# Substitutions in an antibody Fv against an amine oxidase domain-containing protein

The target was an amine oxidase domain-containing protein, or possibly one domain of it: MWERIDYKGFEIWVLPILAYGPPTPDTPYHYNGYVCRPGADLRHAGQRTQFYELGNVFDTEAKALDAAYHAGRDLVDKLIEKG

The starting binder was an antibody Fv: VH: EVQLVESGGGLVQPGGSLRLSCAASGFTSSGFPMNWVRQAPGKGLEWVGEIMNMKGSPTTHYAESVKGRFTISRDDSKNSLYLQMNSLKTEDTAVYYCARSHYDERDPPAFFFGLDPWGQGTTVTVSS VL: DIVMTQTPLSLSVTPGQPASISCKSSQSLVDNNGNTYLNWVLQKPGQSPQRLIYEASKRYSGVPDRFSGSGSGTDFTLKISRVEAEDVGVYYCMQTYDLITFGQGTKLEIK

Predicted starting complex, target first:
Amino acid sequence: MWERIDYKGFEIWVLPILAYGPPTPDTPYHYNGYVCRPGADLRHAGQRTQFYELGNVFDTEAKALDAAYHAGRDLVDKLIEKG
Amino acid sequence: EVQLVESGGGLVQPGGSLRLSCAASGFTSSGFPMNWVRQAPGKGLEWVGEIMNMKGSPTTHYAESVKGRFTISRDDSKNSLYLQMNSLKTEDTAVYYCARSHYDERDPPAFFFGLDPWGQGTTVTVSS
Amino acid sequence: DIVMTQTPLSLSVTPGQPASISCKSSQSLVDNNGNTYLNWVLQKPGQSPQRLIYEASKRYSGVPDRFSGSGSGTDFTLKISRVEAEDVGVYYCMQTYDLITFGQGTKLEIK
């Protein structure tokens, strides 16, 4: 289920994703992430910037979410630095 | 095995109401956006609307042809999707499919939502 | 809304011969990450729709390699290198860039 935080005037949306199916208790996670302006709609591809982690999997949903939030904040910081 | 099963279709008069259900099995519906798609007799596919998988109040979107008349809801505790249809018109006559927005697990960085699986469909006939 | 236009709307093909279906969108389906939101869907006679292609050119698991997708921006093509009897049905392009809209469908029949 998509979760959101607000960070420096942006919305950071994150979704933990099972890395493969059919899942077992040991199936690791990836994440999908989007950064957007307030009032934007995730469903509109032109209103969001995607972020993800290539080559990494996470043991738990909580670890995937933590990594996603860190990556999202880093992306926002970079967007602010560029203006 | 991943399945969607629609129910609640039937014959209804113009101006009437009908509620469709979609039961999901083999996956947790709260992990995915869910959609309704319809097909009028002898016609192509028409997207009806979607409900997102967000914490709190999930965002919904509708095709212009049904906006204000149809309402999508989900009950994740029952692994189910619903379509409330009000003020029905003869042009709403169709087979109604539920479908899951899904990505291909083999390509995790590319989170593109296709529709998979689709249900078997339930028929709604709006006739006087 | 993004309008999806398919041509032809009907195709009759001798078994073993190639088939080609065009799909045009009213605007670009490419996001700022370079992702393309174009899918191909097949509805076989008497069945529910089923997935074929995502991201314009990538086959879903279990889709035979005789199916190939190509194109970018607004112009897309689905090709079947050698049509088989099991390929009969209606093919739809589907955009997921801004909500979801389908092309009109292309009915593929065997001569």
């Amino acid at each position: 289920m998509w979760e959101r935080i607000d960070y420096k005037g942006f919305e950071i949306w994150v979704l933990p994703i099972l890395a493969y199916g059919p899942p077992t208790p040991d199936t690791p996670y990836h994440y999908n992430g989007y950064v957007c302006r307030p009032g934007a709609d995730l469903r509109h591809a032109g209103q969001r910037t995607q972020f993800y982690e290539l080559g990494n999997v996470f043991d738990t949903e909580a670890k995937a979410l933590d990594a996603a939030y860190h990556a999202g904040r880093d992306l926002v910081d970079k967007l602010i630095e560029k203006g | 095995e991943v399945q969607l099963v629609e129910s609640g279709g039937g014959l209804v008069q113009p101006g009437g109401s009908l509620r469709l259900s979609c039961a999901a099995s083999g996956f947790t519906s709260s992990g995915f956006p869910m959609n309704w798609v319809r097909q009028a007799p002898g016609k192509g596919l028409e997207w009806v609307g979607e409900i997102m998988n967000m914490k709190g109040s999930p965002t919904t979107h509708y095709a212009e042809s049904v906006k204000g008349r149809f309402t999508i809801s989900r009950d994740d505790s029952k692994n189910s999707l619903y379509l409330q249809m009000n003020s029905l018109k003869t042009e709403d006559t169709a087979v109604y499919y539920c479908a899951r927005s899904h990505y291909d697990e083999r390509d995790p960085p590319a989170f593109f939502f296709g529709l998979d699986p689709w249900g078997q469909g339930t028929t709604v006939t709006v006739s006087s | 809304d993004i309008v999806m236009t398919q041509t032809p709307l009907s195709l009759s093909v001798t078994p073993g011969q190639p088939a080609s279906i065009s799909c045009k969108s009213s605007q670009s389906l490419v996001d700022n990450n370079g992702n393309t939101y174009l899918n191909w869907v097949l509805q076989k006679p008497g069945q529910s729709p089923q997935r074929l292609i995502y991201e314009a050119s990538k086959r879903y698991s279990g889709v035979p390699d005789r199916f190939s997708g190509s194109g970018s921006g607004t112009d897309f093509t689905l090709k079947i290198s050698r049509v088989e009897a099991e390929d009969v049905g209606v093919y739809y392009c589907m955009q997921t860039y801004d909500l979801i809209t389908f092309g009109q469908g292309t009915k593929l029949e065997i001569k």

The site combined strand residues of the target, among them Trp13, Leu15, Ile17, Tyr34 and Gln50, with its N-terminus and a loop running from Asp41 to Arg48. The heavy chain covered the N-terminus and the hydrophobic strand residues, the light chain lay along the loop, and both reached Arg43.

Binder residues carry H: or L: for the heavy or light chain, target residues have no prefix, and numbering is sequential along each chain. All structures and changes in binding were computed, not measured. Each variant was made from the parent sequence, meaning the best design up to that point.

## H:E50Q

H:E50Q gave what was likely a far poorer binder than the parent sequence. H:Glu50, in CDR-H2, had lain against Arg43 and formed a salt bridge with it. Glutamine keeps the shape but drops the charge, so the charge probably mattered, although the variant could not be placed reliably enough to show its contacts.

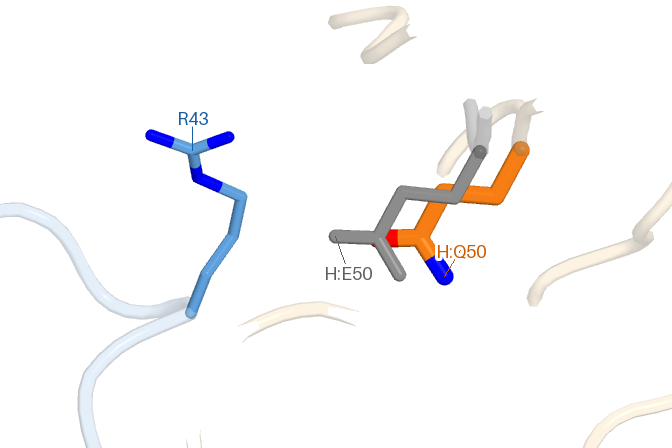
H:E50Q beside target Arg43, with the old side chain gray, the new one orange and the target blue. Dashes in these pictures mark polar contacts in a single prediction; the text follows the consensus of the predictions, so the two can differ.

## H:G31K and L:N33H

Predicted binding for the variant with H:G31K and L:N33H was far weaker than for the parent sequence. H:Gly31, in CDR-H1, had made no lasting contact, while L:Asn33, in CDR-L1, had rested on Gln50 and hydrogen-bonded to its backbone. No dependable complex emerged, and the loss could not be assigned to either substitution.

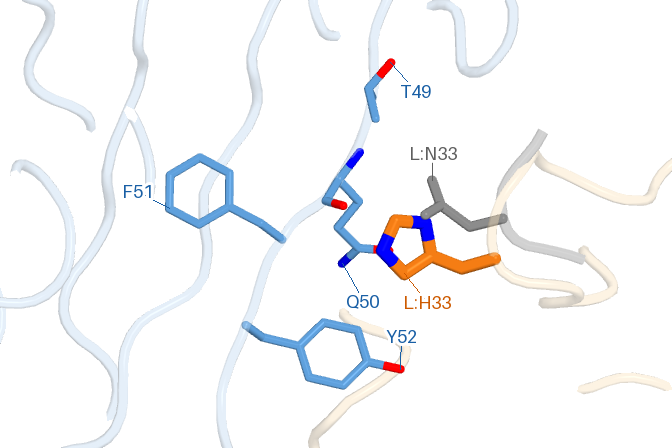
L:N33H with target Thr49, Gln50, Phe51 and Tyr52.

## L:N35R

When L:N35R was introduced, predicted binding improved, and the variant became the parent sequence. Both asparagine and arginine at this CDR-L1 position hydrogen-bonded to Gln50. The gains lay elsewhere: H:Phe111 now met Trp2, and L:Asn32 bonded to the Gly46 backbone. The longer side chain may have held Gln50 while letting the Fv settle differently.

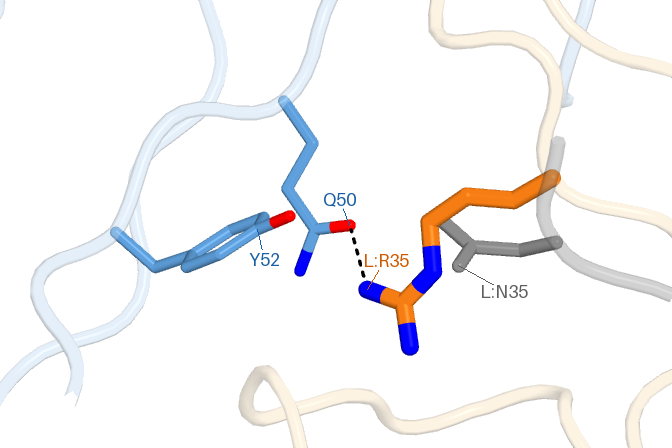
L:N35R with target Gln50 and Tyr52.

## L:D31I

L:D31I likely made a much poorer binder than the parent sequence. L:Asp31, in CDR-L1, had sat against Ala45, which isoleucine only grazed. The contacts just gained with Trp2 and Gly46 disappeared, as did that of H:Glu105 with Tyr20. Such scattered losses suggested that the branched, nonpolar side chain had disturbed the loop and the seating of the Fv.

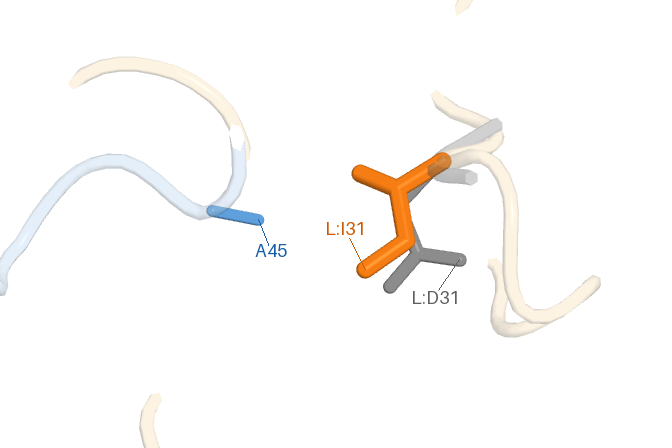
L:D31I near target Ala45, with the old binder laid onto the new pose.

## H:E50S and H:F111V

With H:E50S and H:F111V together, modelled binding was far below that of the parent sequence. H:Glu50 had paired with Arg43, and H:Phe111, in CDR-H3, had covered Trp2, Leu15 and Ile17. Serine cannot form a salt bridge and valine offers less hydrophobic surface, so either could have been responsible. The variant's position on the target remained uncertain.

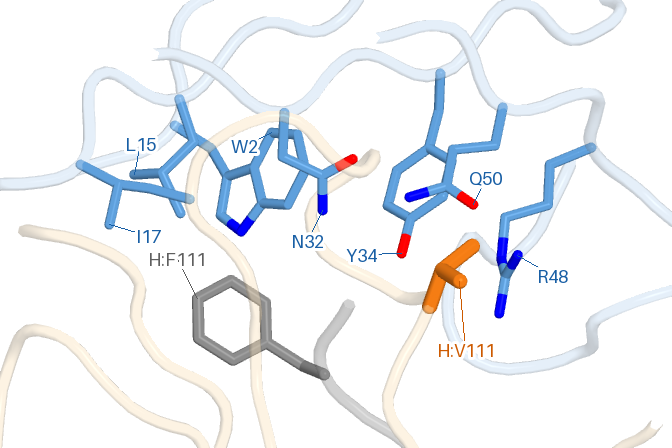
H:F111V, laid onto the earlier design's pose, with target Trp2, Leu15, Ile17, Asn32, Tyr34, Arg48 and Gln50.

## H:Y103L

With H:Y103L in place, predicted binding held about steady, and the parent sequence was kept. H:Tyr103, in CDR-H3, had touched Ile17 and His30 and hydrogen-bonded to the latter. Leucine merely brushed Ile17, while H:Glu105 left Tyr20 and L:Asn32 lost its bond to Gly46. These contacts apparently contributed little on balance.

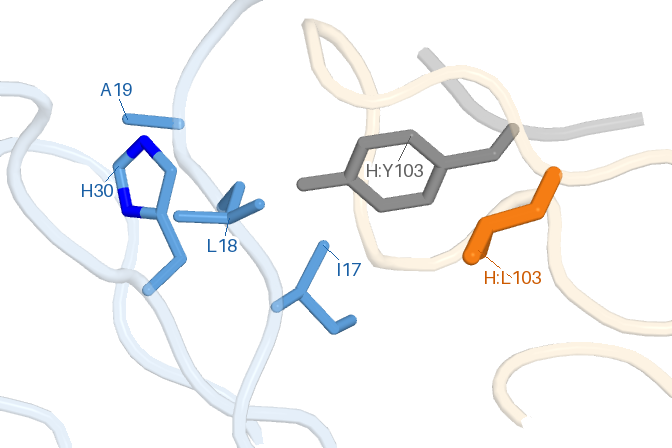
H:Y103L with target Ile17, Leu18, Ala19 and His30.

## H:D107M and L:N33Y

Combining H:D107M and L:N33Y likely produced a far weaker binder than the parent sequence. H:Asp107, in CDR-H3, had scarcely reached Leu54, whereas L:Asn33 had engaged Gln50. A tyrosine ring might have crowded that strand, but without a trustworthy model or either substitution alone, the cause stayed open.

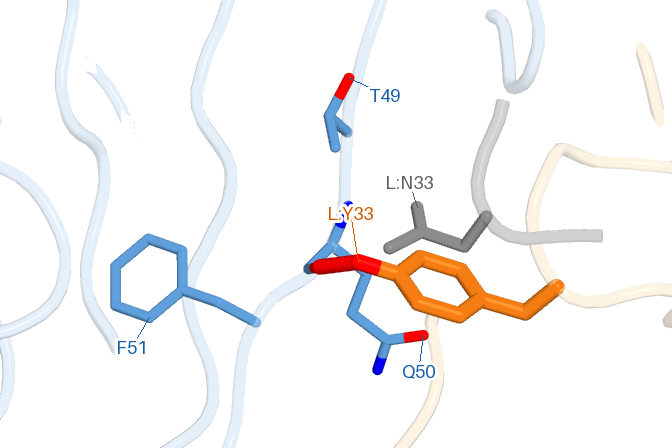
L:N33Y with target Thr49, Gln50 and Phe51.

## L:N33T

Computed binding for the L:N33T variant was about level with the parent sequence, which was retained. Threonine lost the asparagine's bond to the Gln50 backbone and only skimmed Thr49 and Gln50. L:Asn32 traded its bonds to the Gly46 and Arg48 backbones for one to Thr49, H:Tyr103 bonded to the Leu18 backbone, and H:Phe111 left Trp2. A small polar replacement thus seemed tolerable, perhaps because other residues compensated.

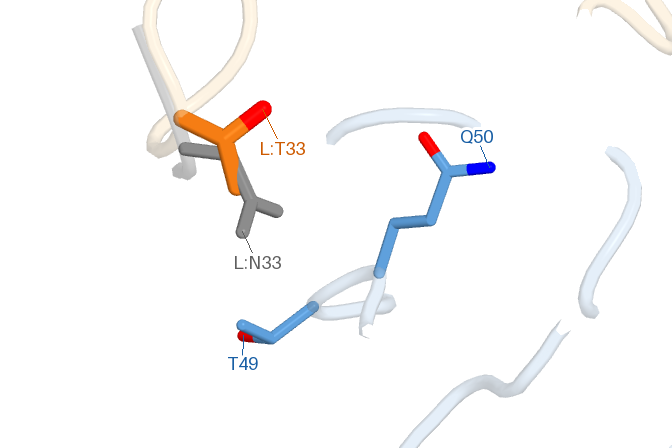
L:N33T with target Thr49 and Gln50.

## L:D98P

When L:D98P entered the parent sequence, predicted binding declined steeply. L:Asp98, in CDR-L3, had hydrogen-bonded to His44, and the variant found no convincing placement. A proline side chain cannot make that bond, and its ring restricts the backbone. It may therefore have distorted a stretch where L:Thr96, L:Tyr97 and L:Leu99 all held the target through their main chain.

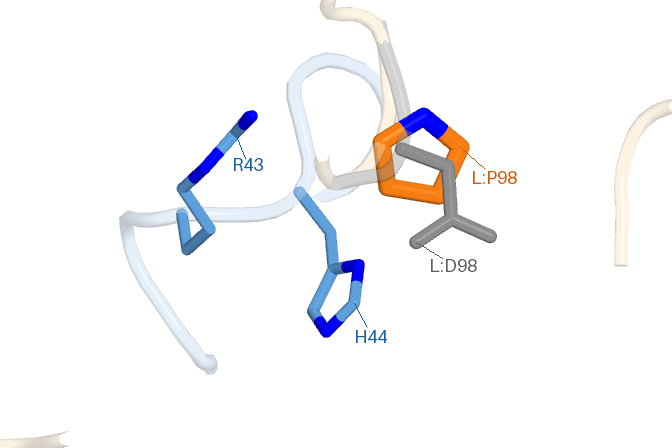
L:D98P, laid onto the earlier design's pose, with target Arg43 and His44.

## L:Y97T

L:Y97T likely gave a poorer binder than the parent sequence. Threonine preserved the main-chain hydrogen bond between CDR-L3 and Ala45, but lost the tyrosine's packing against that residue and its bond to the Gly46 backbone. A new bond from H:Tyr103 to the Leu18 backbone apparently did not make up for the missing ring.

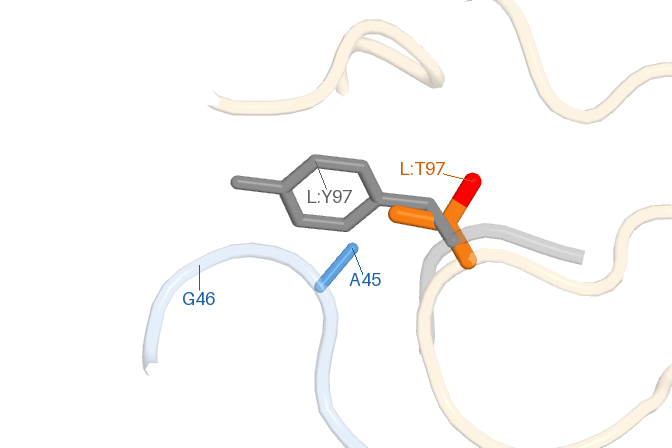
L:Y97T with target Ala45 and Gly46.

## L:T96N

Predicted binding for the L:T96N variant was stronger than for the parent sequence, and the substitution was carried forward with L:N35R. Threonine had bonded to Arg43 through its own backbone; asparagine kept that and added a side-chain hydrogen bond. Its amide suits arginine's hydrogen-bond donors, which plausibly outweighed the costs: H:His61 lost its bond to Asp41, H:Phe111 left Trp2, and L:Asp98 came close to the similarly charged Asp41.

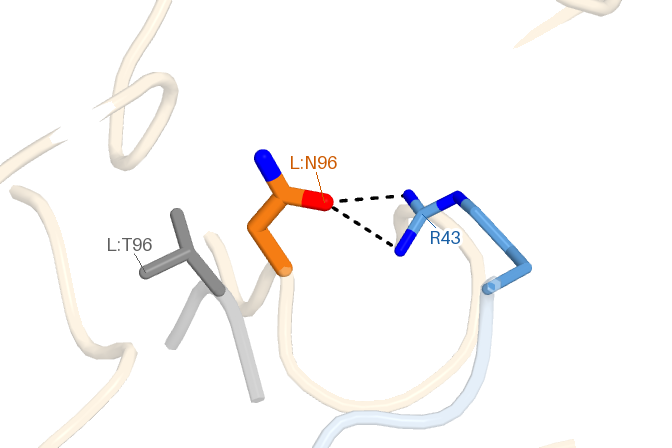
L:T96N with target Arg43.

## L:N32E

On introducing L:N32E, modelled binding fell far below that of the new parent sequence. L:Asn32, in CDR-L1, had bonded to the backbones of Gly46 and Arg48. Glutamate bonded to Thr49 instead, and L:Asp31 came away from Ala45. A similar switch had been tolerated with L:N33T, so the added charge or length, or the lost Ala45 contact, may have made the difference.

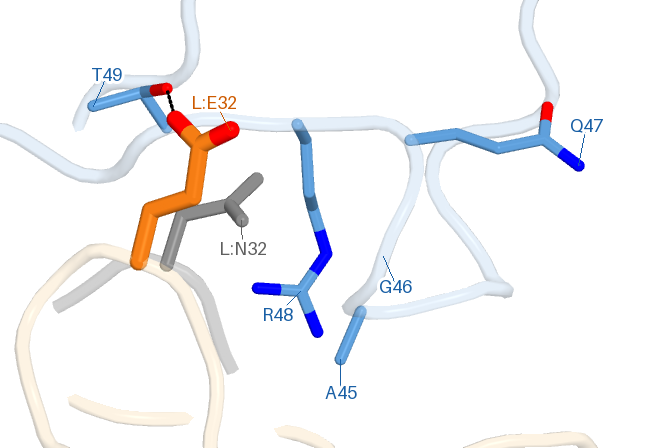
L:N32E with target Ala45, Gly46, Gln47, Arg48 and Thr49.

## L:Y97T on the L:T96N background

L:Y97T, now alongside L:Asn96, likely made a far poorer binder than the parent sequence. Here the tyrosine had spread across His44, Ala45 and Gly46 and bonded to the Gly46 backbone. Threonine again kept only the main-chain bond to Ala45, and L:Tyr37 also lost its packing there. The ring's broader footprint may explain why removing it cost more this time.

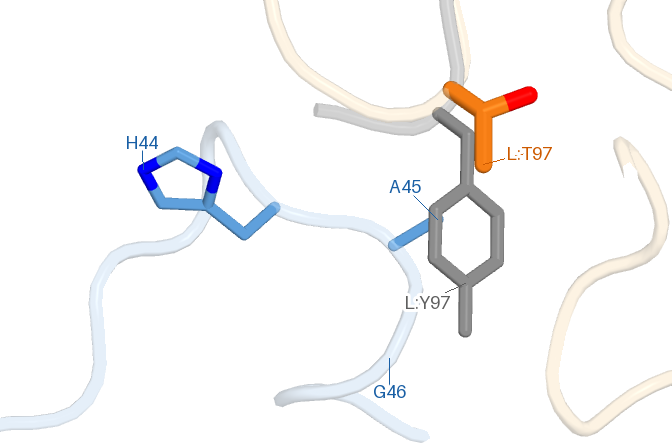
L:Y97T with target His44, Ala45 and Gly46.

## H:S29Y and H:N53K

Computed binding with H:S29Y and H:N53K was stronger than for the parent sequence, and both were kept. Neither H:Ser29 nor H:Tyr29, in CDR-H1, touched the target consistently. In CDR-H2, H:Lys53 gave up the asparagine's hydrogen bonds to Trp2 and lay against Met1, a contact suited to its long aliphatic stem. H:Phe111 regained Trp2, while H:Lys55 lost its salt bridge to Glu3. Better packing at the N-terminus was a possible explanation, but neither substitution was tested alone.

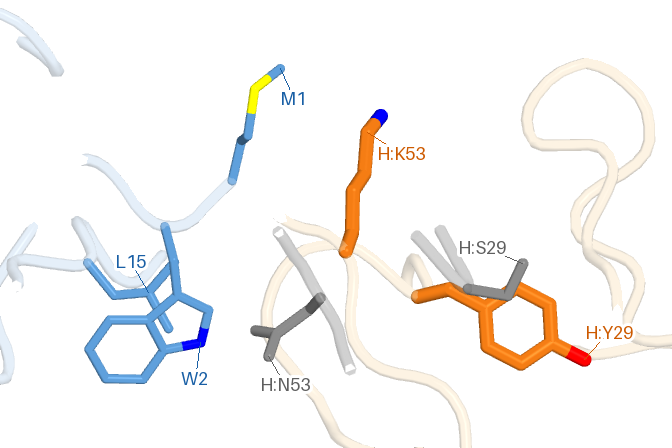
H:N53K and H:S29Y with target Met1, Trp2 and Leu15.

## H:F112L and L:Y97K

When H:F112L and L:Y97K were added to the parent sequence, predicted binding dropped sharply. H:Phe112, in CDR-H3, had rested against Tyr34, Arg43 and Arg48, and L:Tyr97 had covered His44 to Gly46. Leucine lacks an aromatic face for the arginines, and lysine would bring positive charge to an already basic loop. Either could have hurt, but the variant could not be positioned reliably and the two effects were not separated.

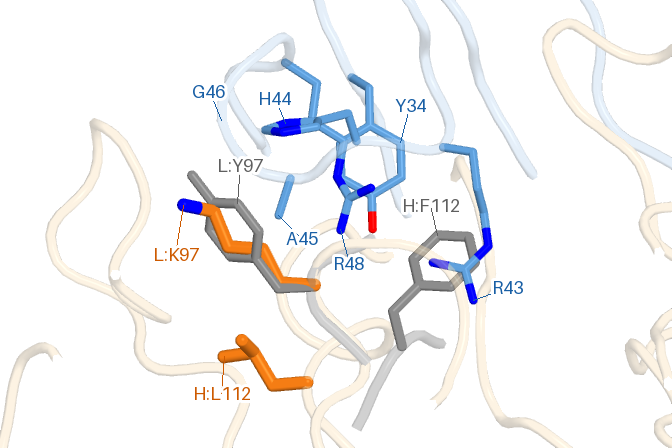
L:Y97K and H:F112L, laid onto the earlier design's pose, with target Tyr34, Arg43, His44, Ala45, Gly46 and Arg48.

## The final design

The best design carried H:S29Y, H:N53K, L:N35R and L:T96N. It was predicted to bind far better than the starting Fv, with moderate confidence in the modelled interface.

Its sequence was: VH: EVQLVESGGGLVQPGGSLRLSCAASGFTYSGFPMNWVRQAPGKGLEWVGEIMKMKGSPTTHYAESVKGRFTISRDDSKNSLYLQMNSLKTEDTAVYYCARSHYDERDPPAFFFGLDPWGQGTTVTVSS VL: DIVMTQTPLSLSVTPGQPASISCKSSQSLVDNNGRTYLNWVLQKPGQSPQRLIYEASKRYSGVPDRFSGSGSGTDFTLKISRVEAEDVGVYYCMQNYDLITFGQGTKLEIK

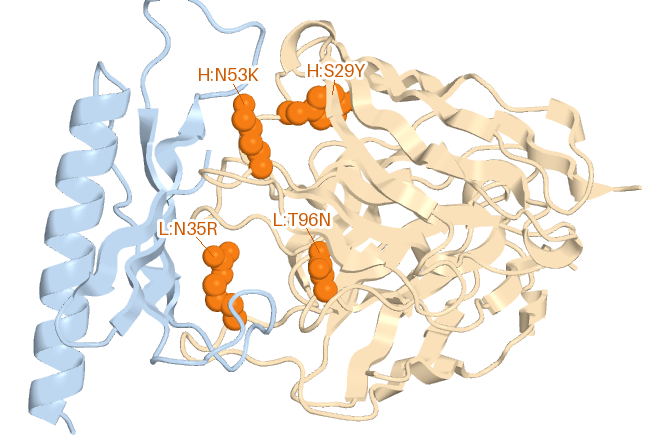
The final complex, with the target pale blue, the binder pale orange and the side chains that differ from the start as orange spheres.

## What the predictions favored

The predictions favored a polar surround for Arg43, with an acid at H:Glu50 and an amide at L:Asn96. Along the rest of that loop they preferred the aromatic ring of L:Tyr97 and the short polar side chains of L:Asp31 and L:Asn32. Beside Gln50, the long L:Arg35 did better than asparagine.

On the heavy-chain side, the best model placed H:Phe111 over Trp2, Leu15 and Ile17, H:Phe112 against Tyr34, Arg43 and Arg48, and H:Lys53 on Met1. Each was changed only alongside another substitution, so the case for two aromatic rings and a lysine remained tentative.

The predictions argued against neutralizing H:Glu50, shrinking L:Tyr97, and replacing L:Asp98 with proline, L:Asp31 with isoleucine or L:Asn32 with glutamate. Rings in place of L:Asn33 were also suspect, though they were tried only in paired substitutions.